# Designing a minibinder against a GYD domain-containing protein

The site on this GYD domain-containing protein from Betaproteobacteria is mostly helical and rich in alanine and glycine, with larger hydrophobic residues and a few polar or charged ones among them. Such short side chains offer little to grip and can leave backbone exposed. A binder has to fit closely against them while compensating any polar group that it cuts off from water.

Target sequence: MAVYMTKAKYSTQAFQGMLAKPSDREQATRALFDALGVSIHHLYFEISTGSVVVISEGTADQMACLGMVTGASGAFDSINATELISMNAMSAAMGTAQRIAQAYVSPNKS

The starting design is a helical minibinder of 94 residues: HEREEIRRLTEKIREAAEGIEAPGADEEMARVAAEIIEAVKENELTPRELTLLQMAAAVLILAADEKQMGTLDPERHRAMLLALVEDLREELAQ

This is the structural model for those sequences.
Amino acid sequence: MAVYMTKAKYSTQAFQGMLAKPSDREQATRALFDALGVSIHHLYFEISTGSVVVISEGTADQMACLGMVTGASGAFDSINATELISMNAMSAAMGTAQRIAQAYVSPNKS
Amino acid sequence: HEREEIRRLTEKIREAAEGIEAPGADEEMARVAAEIIEAVKENELTPRELTLLQMAAAVLILAADEKQMGTLDPERHRAMLLALVEDLREELAQ
Repeated sequence: MAVYMTKAKYSTQAFQGMLAKPSDREQATRALFDALGVSIHHLYFEISTGSVVVISEGTADQMACLGMVTGASGAFDSINATELISMNAMSAAMGTAQRIAQAYVSPNKS
Repeated sequence: HEREEIRRLTEKIREAAEGIEAPGADEEMARVAAEIIEAVKENELTPRELTLLQMAAAVLILAADEKQMGTLDPERHRAMLLALVEDLREELAQ
């Protein structure tokens, strides 16, 4: 299980369809993620790009299935998913990185 | 016997795929997807059965949504659903 940020930009045709027949985009998005077993933490619309932005939690296999199904869709111009780590996990990694960096800089100054 | 519900759902997926362009197909696809989601909760499934059924439900939900928005590629979505049906049939035959 990992956390992902998915951004899916609606196509022009999708926006035209939404204007012709307005629909509940939150419900539609949640239905898709629920079907794949992917848990949504946060769901927003990114105004500047016309994209659905989802912070979610799932397996790599589930996210691959989501990407393939939405990638075959005519509703989206582009889709990407980026794995996220917690700030605590980032802090833990800093300790390891510091040790490695000190070893790399110092081996000829013993 | 315990596979009979999954065999029935597999046939419903095939029927929905074949009727994807019909009037009211969006409602039918959404209904079949809801049945799949409920069956996934009520049955013991192999990991492969679970993946295939969840994929089928997702494709049906997207196809229903796209039909309403006018972005549906019926040939592509039908092909995806029928491929999932064939994979489900193979899994159930083992």

All structures and binding outcomes described here are computed, not measured. Each mutant is made from the best design so far, called the parent, and is compared with it. Mutations always refer to the binder.

## I61K, L62Q and Q68N

Relative to the parent, I61K, L62Q and Q68N make the predicted interaction much weaker. All lie in binder helix 3. Leu62 sits against the target's Leu32, Val69 and Thr70, whereas Gln62 keeps Val69 and shifts toward Ser73. Lys61 still meets target Ala31, and Asn68 forms a hydrogen bond to target Lys21, which Gln68 only grazes. Placing polar groups on a largely hydrophobic patch probably costs more than the new bond returns, though the mutations are not tested separately.

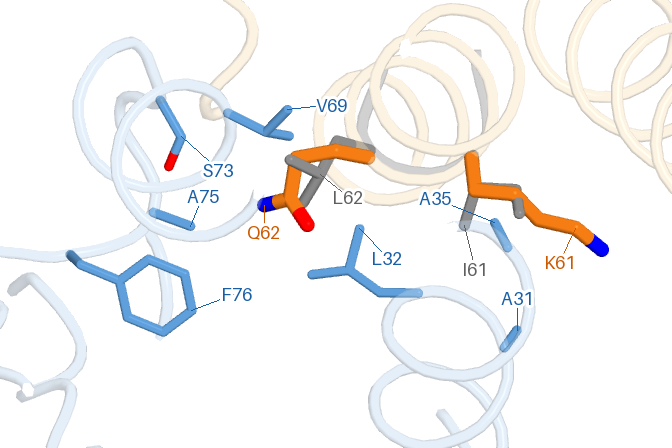
L62Q and I61K near target Ala31, Leu32, Val69 and Ser73, with old side chains in gray, new ones in orange and target residues in blue. The close-ups each come from a single predicted structure, whose polar contacts are dashed; some don't hold up in repeat predictions, and the text doesn't count them.

## D65N

For predicted binding, D65N is very harmful. Asp65, in binder helix 3, forms a salt bridge with target Arg25, and with Asn65 the binder can no longer be placed reliably on the target. Asparagine has nearly the shape of aspartate but no charge, which suggests that the charge pairing anchors the interface.

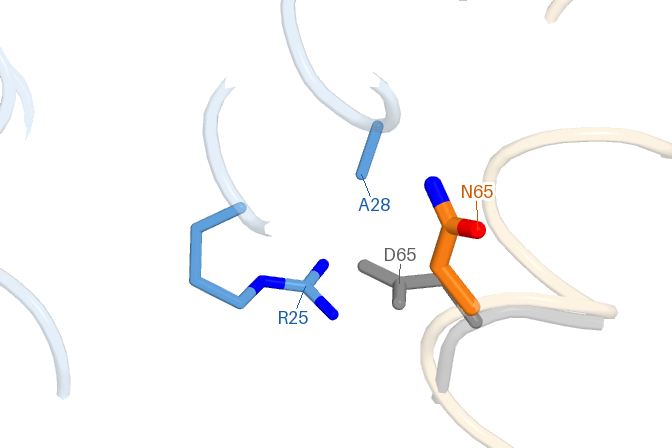
D65N beside target Arg25 and Ala28.

## D65E, E66Q and M80I

Once D65E, E66Q and M80I are introduced, the design is expected to bind far more weakly. In the parent, Asp65 pairs with target Arg25, Glu66 hydrogen-bonds to target Ser73 and the Gly74 backbone, and Met80 in helix 4 covers target Ala72. The mutant's binding mode is uncertain. Glutamate at 65 keeps the charge but may be too long for the salt bridge, although either other mutation could contribute.

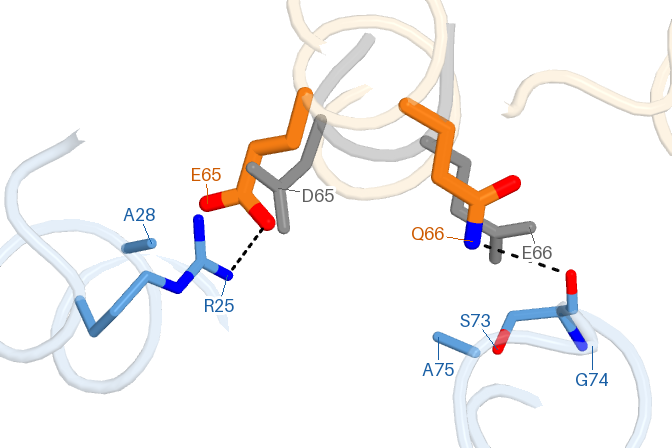
E66Q and D65E with target Arg25, Ser73, Gly74 and Ala75.

## Q54L

Q54L is predicted to render the binder far less potent at binding the target. Gln54, in binder helix 3, rests against target Leu36, so leucine would seem a natural partner, yet no dependable complex emerges. The parent's contacts do not explain this loss.

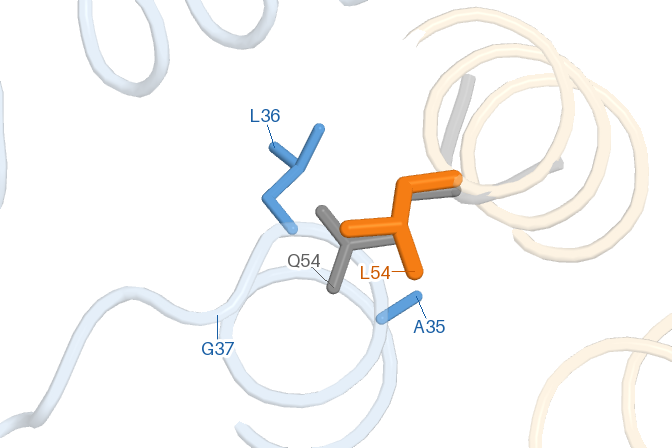
Q54L next to target Ala35, Leu36 and Gly37.

## I37M

The binder is changed by I37M, and what follows is an enhancement of predicted binding. From binder helix 2, Ile37 reaches target Ala35, while Met37 also reaches Asp34. The longer, unbranched side chain probably covers more of the target helix. This mutant becomes the parent.

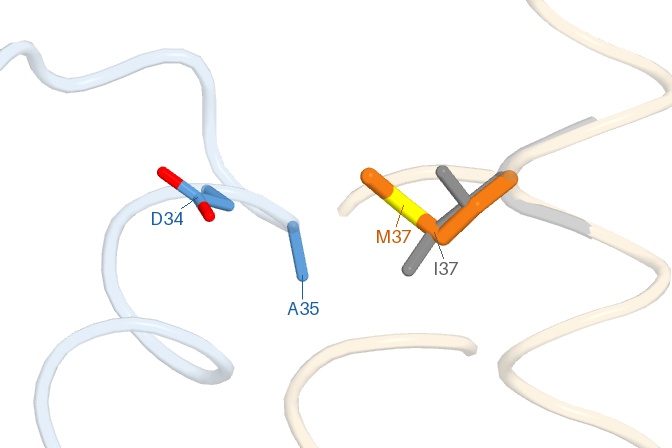
I37M alongside target Asp34 and Ala35.

## A57N, D65N, E66I and M69L

For the mutant with A57N, D65N, E66I and M69L, computed binding strength shrinks sharply. Asn65 hydrogen-bonds to the backbone of target Ala28 in place of the Arg25 salt bridge. Ile66 still lies against target Ser73 and Ala75, but its side chain cannot hydrogen-bond. Asn57 makes fuller contact with target Ala35, and Leu69 adds target Met18, while some contacts elsewhere disappear. The lost polar interactions are the likeliest cause, in line with D65N alone.

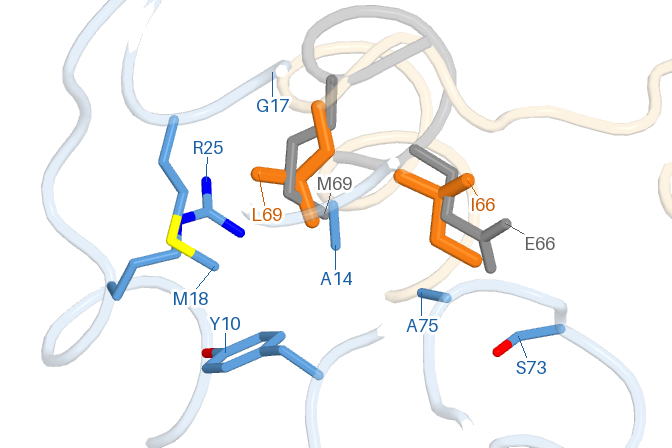
M69L and E66I among target Ala14, Met18, Arg25, Ser73 and Ala75.

## M37I, I61V and M69L

Together, M37I, I61V and M69L make the modelled interaction stronger than the parent's. Val61, though smaller than isoleucine, touches target Leu32 as well as Ala31, perhaps because it lets the helices settle closer. Leu69 stays on target Arg25 and gives up Ala14, and the return to Ile37 gives up target Asp34. Since methionine was the better residue at 37 when tested alone, the gain probably comes from Val61, Leu69 or both. The new parent is the starting design plus I61V and M69L.

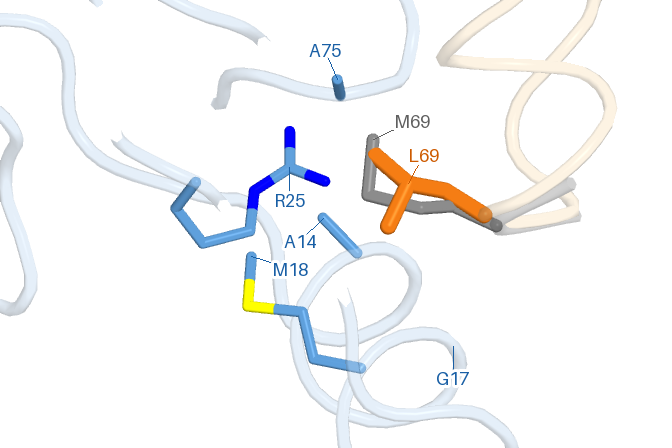
M69L with target Ala14, Gly17, Met18 and Arg25.

## I37N, A58V, E66N and L69A

The combination of I37N, A58V, E66N and L69A is very harmful to predicted binding. No trustworthy arrangement of the two chains results, so only the parent's contacts offer clues. Valine may crowd target Leu36 where Ala58 fits, and Asn37 brings a polar group to a position facing target Ala35. The shorter Asn66 and Ala69 may fall short of the target's Gly74–Ala75 backbone and Arg25, respectively.

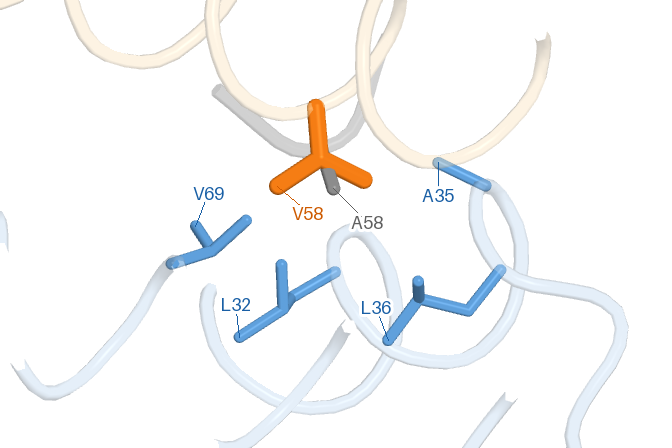
A58V amid target Leu32, Ala35, Leu36 and Val69.

## E38R

With E38R introduced, the design is predicted to bind about as tightly as before. Neither glutamate nor arginine at this helix 2 position makes lasting contact with the target, which is probably why reversing the charge matters so little. The mutation is not carried forward.

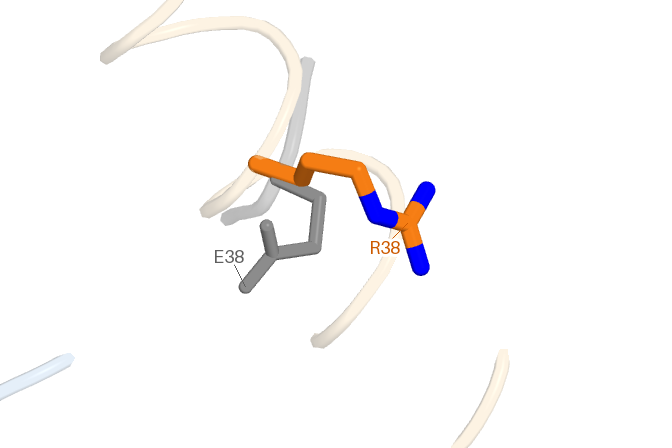
E38R, with no target residue near enough to be drawn.

## Q54P, M55L, A57K and E66I

Q54P, M55L, A57K and E66I are expected to leave the binder much less potent than the parent. The parent's Gln54 meets target Leu36, its Met55 lies on target Cys65, Met68 and Val69, and its Ala57 skims target Ala35. How the mutant would sit is unresolved. Proline may distort helix 3, lysine adds bulk and charge beside a nonpolar surface, and Ile66 cannot make the hydrogen bonds of Glu66. Any of these could be responsible.

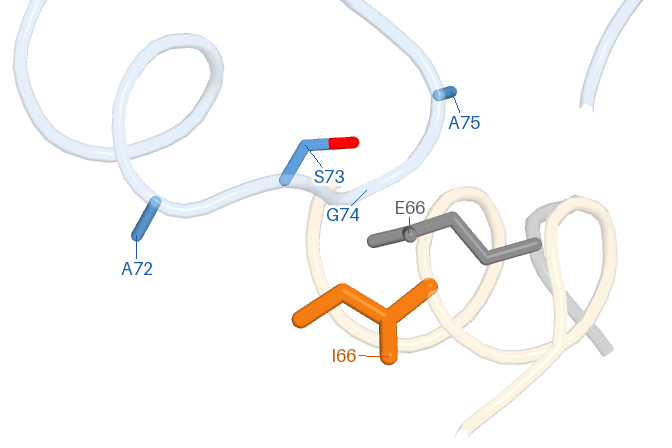
E66I laid onto the parent's pose, near target Ala72, Ser73, Gly74 and Ala75.

## A58I, L69I, G70V and M80L

The binder receives A58I, L69I, G70V and M80L, and severe impairment of predicted binding follows. In the parent, Ala58 faces target Leu36, Leu69 faces target Arg25 and Met80 faces target Ala72. The backbone of Gly70, in the loop after helix 3, hydrogen-bonds to target Gln13. The mutant complex is too uncertain to read, but isoleucine may be too bulky at 58, and valine may resist a loop conformation that glycine allows.

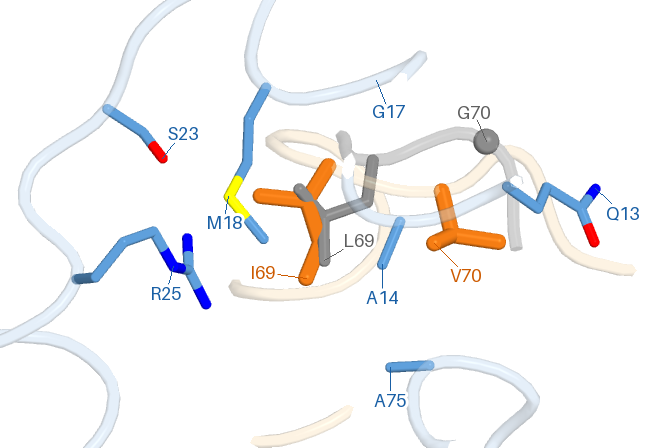
L69I and G70V near target Gln13, Ala14, Met18 and Arg25.

## L62F, T71V and R76K

For the mutant with L62F, T71V and R76K, predicted binding strength falls steeply. Phe62 keeps the contacts of Leu62 with target Val69, Thr70 and Ser73 and adds Leu32 and Phe76, but binder Val59 leaves target Val69. In the loop, Val71 loses target Ala14. In helix 4, Lys76 lacks the hydrogen bond that Arg76 makes to the backbone of target Ala72. The ring may wedge the surfaces apart, or the other losses may outweigh its extra contact.

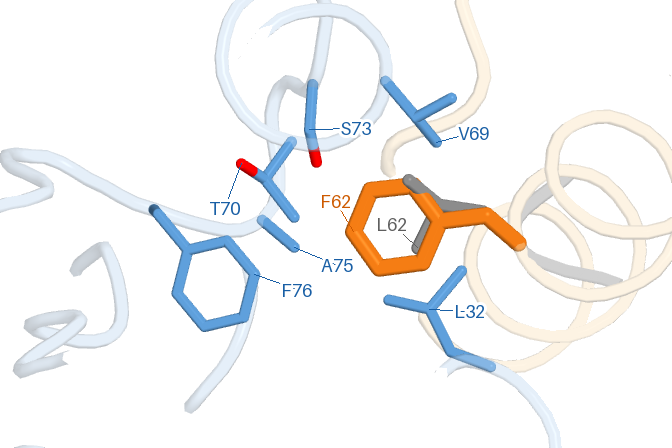
L62F among target Leu32, Val69, Thr70, Ser73 and Phe76.

## Q54R, E66L and L69Q

Compared with the parent, Q54R, E66L and L69Q make the computed interaction far weaker. Arg54 stays on target Leu36. Gln69 trades contact with target Arg25 for hydrogen bonds to Ser23 and the backbone of Met18 and Lys21. Leu66 loses the bonds to target Ser73, Gly74 and Ala75, and the binder's loop loses contact with target Ala14 and Gly74 as well as its bond to Gln13. The new hydrogen bonds apparently do not make up for that disrupted network.

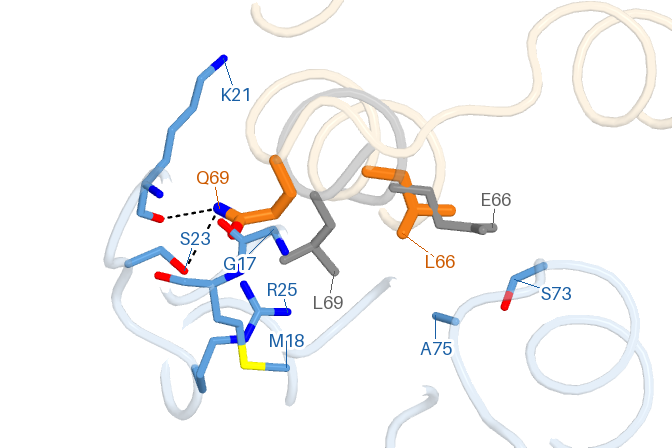
L69Q and E66L with target Met18, Lys21, Ser23, Arg25 and Ser73.

## I37V, Q54V and E66N

I37V, Q54V and E66N together do great harm to predicted binding. Val54 still meets target Leu36, but Val37 no longer holds Ala35. Asn66 keeps the hydrogen bond to target Ser73 without reaching the Gly74 and Ala75 backbone, and binder Arg76 loses its bond to target Ala72. Insufficient reach at 37 and 66 is a plausible explanation, though replacing Gln54 may also cost.

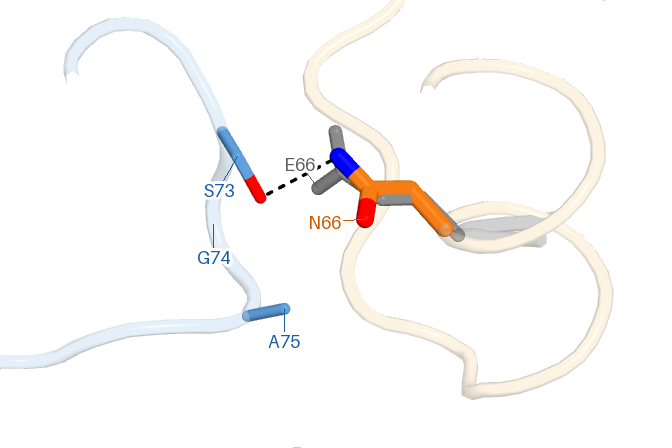
E66N beside target Ser73, Gly74 and Ala75.

## A34R, R48E, E66Q and R89E

Once A34R, R48E, E66Q and R89E are introduced, the design becomes a tighter binder in the prediction. Only position 66 contacts the target steadily: glutamine keeps the hydrogen bond to target Ser73 and the contact with Ala75, but drops the backbone bonds. Elsewhere, binder Ile37, Leu62 and Leu69 gain target Asp34, Leu32 and Met18, respectively. Leu62 leaves target Ser73, and the binder's loop loses its Gln13 bond and Ala14 contact.

The binder seems to settle a little differently. The changes in helices 2, 3 and 4 at positions 34, 48 and 89 could act through charge or helix stability, so E66Q cannot be credited alone. This mutant becomes the parent.

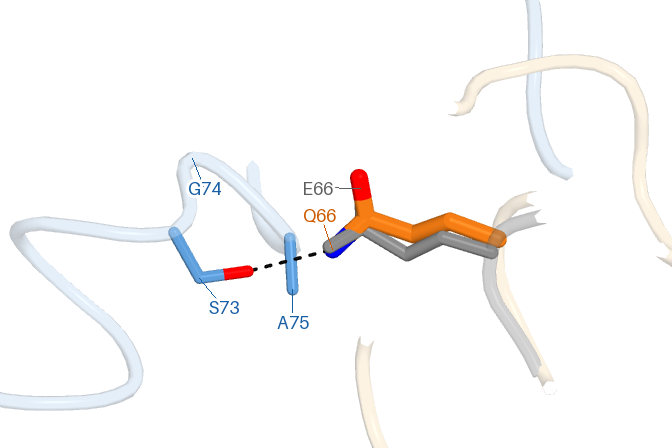
E66Q beside target Ser73, Gly74 and Ala75.

## L69M

L69M is predicted to render the binder less potent than the parent. Leu69 lies against target Met18 and Arg25, whereas Met69 touches Gly17 and Met18 and leaves Arg25. Binder Gln66 shifts its hydrogen bond to the backbone of target Ser73, and binder His77 loses its bond to that serine. A new bond from binder Gln54 to the backbone of target Leu36 apparently does not compensate. Leucine seems to seat this end of helix 3 better, and it is retained.

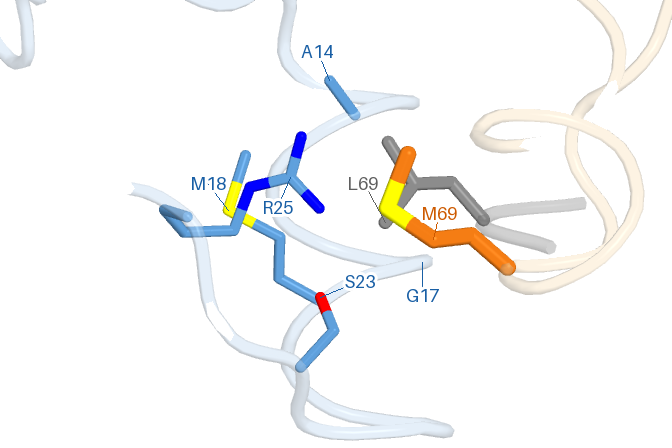
L69M near target Gly17, Met18 and Arg25.

## The resulting design

The best design overall is the mutant made with A34R, R48E, E66Q and R89E, which also inherits I61V and M69L. Its predicted binding is far better than that of the starting design, and its interface is modelled with confidence.

Final sequence: HEREEIRRLTEKIREAAEGIEAPGADEEMARVAREIIEAVKENELTPEELTLLQMAAAVLVLAADQKQLGTLDPERHRAMLLALVEDLEEELAQ

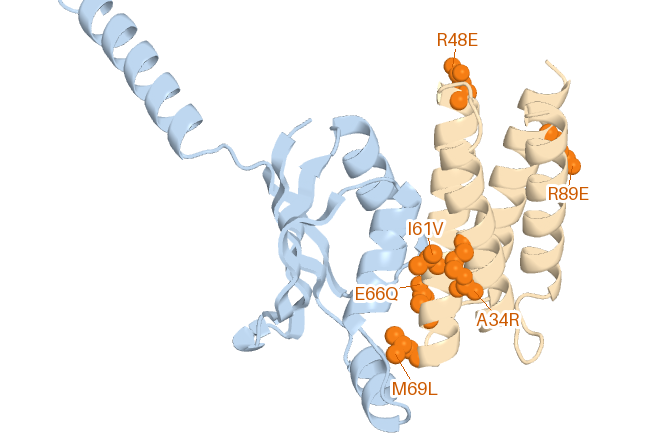
The whole final complex, with the target in pale blue, the binder in pale orange and side chains that differ from the start as orange spheres.

## What this target wants from a binder

The predictions favor a helix that lays modestly sized nonpolar side chains along the target's Ala31–Leu36 and Cys65–Thr70 stretches. Binder Met55, Ala57, Ala58, Val59, Val61 and Leu62 do this job. Position 37 supports them from helix 2, where isoleucine serves and methionine does better in the direct comparison. Gln54 is worth keeping, although its contacts do not show why.

Toward the end of helix 3, the predictions favor aspartate at 65 to pair with target Arg25, and leucine over methionine at 69 against target Met18 and Arg25. Position 66 appears to need a long polar side chain, glutamine or glutamate, directed at target Ser73. From helix 4, binder Arg76 and His77 add hydrogen bonds at that serine, and Met80 covers target Ala72 and Ser73.

The clearest changes to avoid are neutralizing Asp65 and putting leucine at 54. Evidence from combined mutations also argues against polar residues at 61 and 62, an aromatic ring at 62, extra bulk at 58, short or nonpolar side chains at 66, proline within helix 3, and replacing Gly70.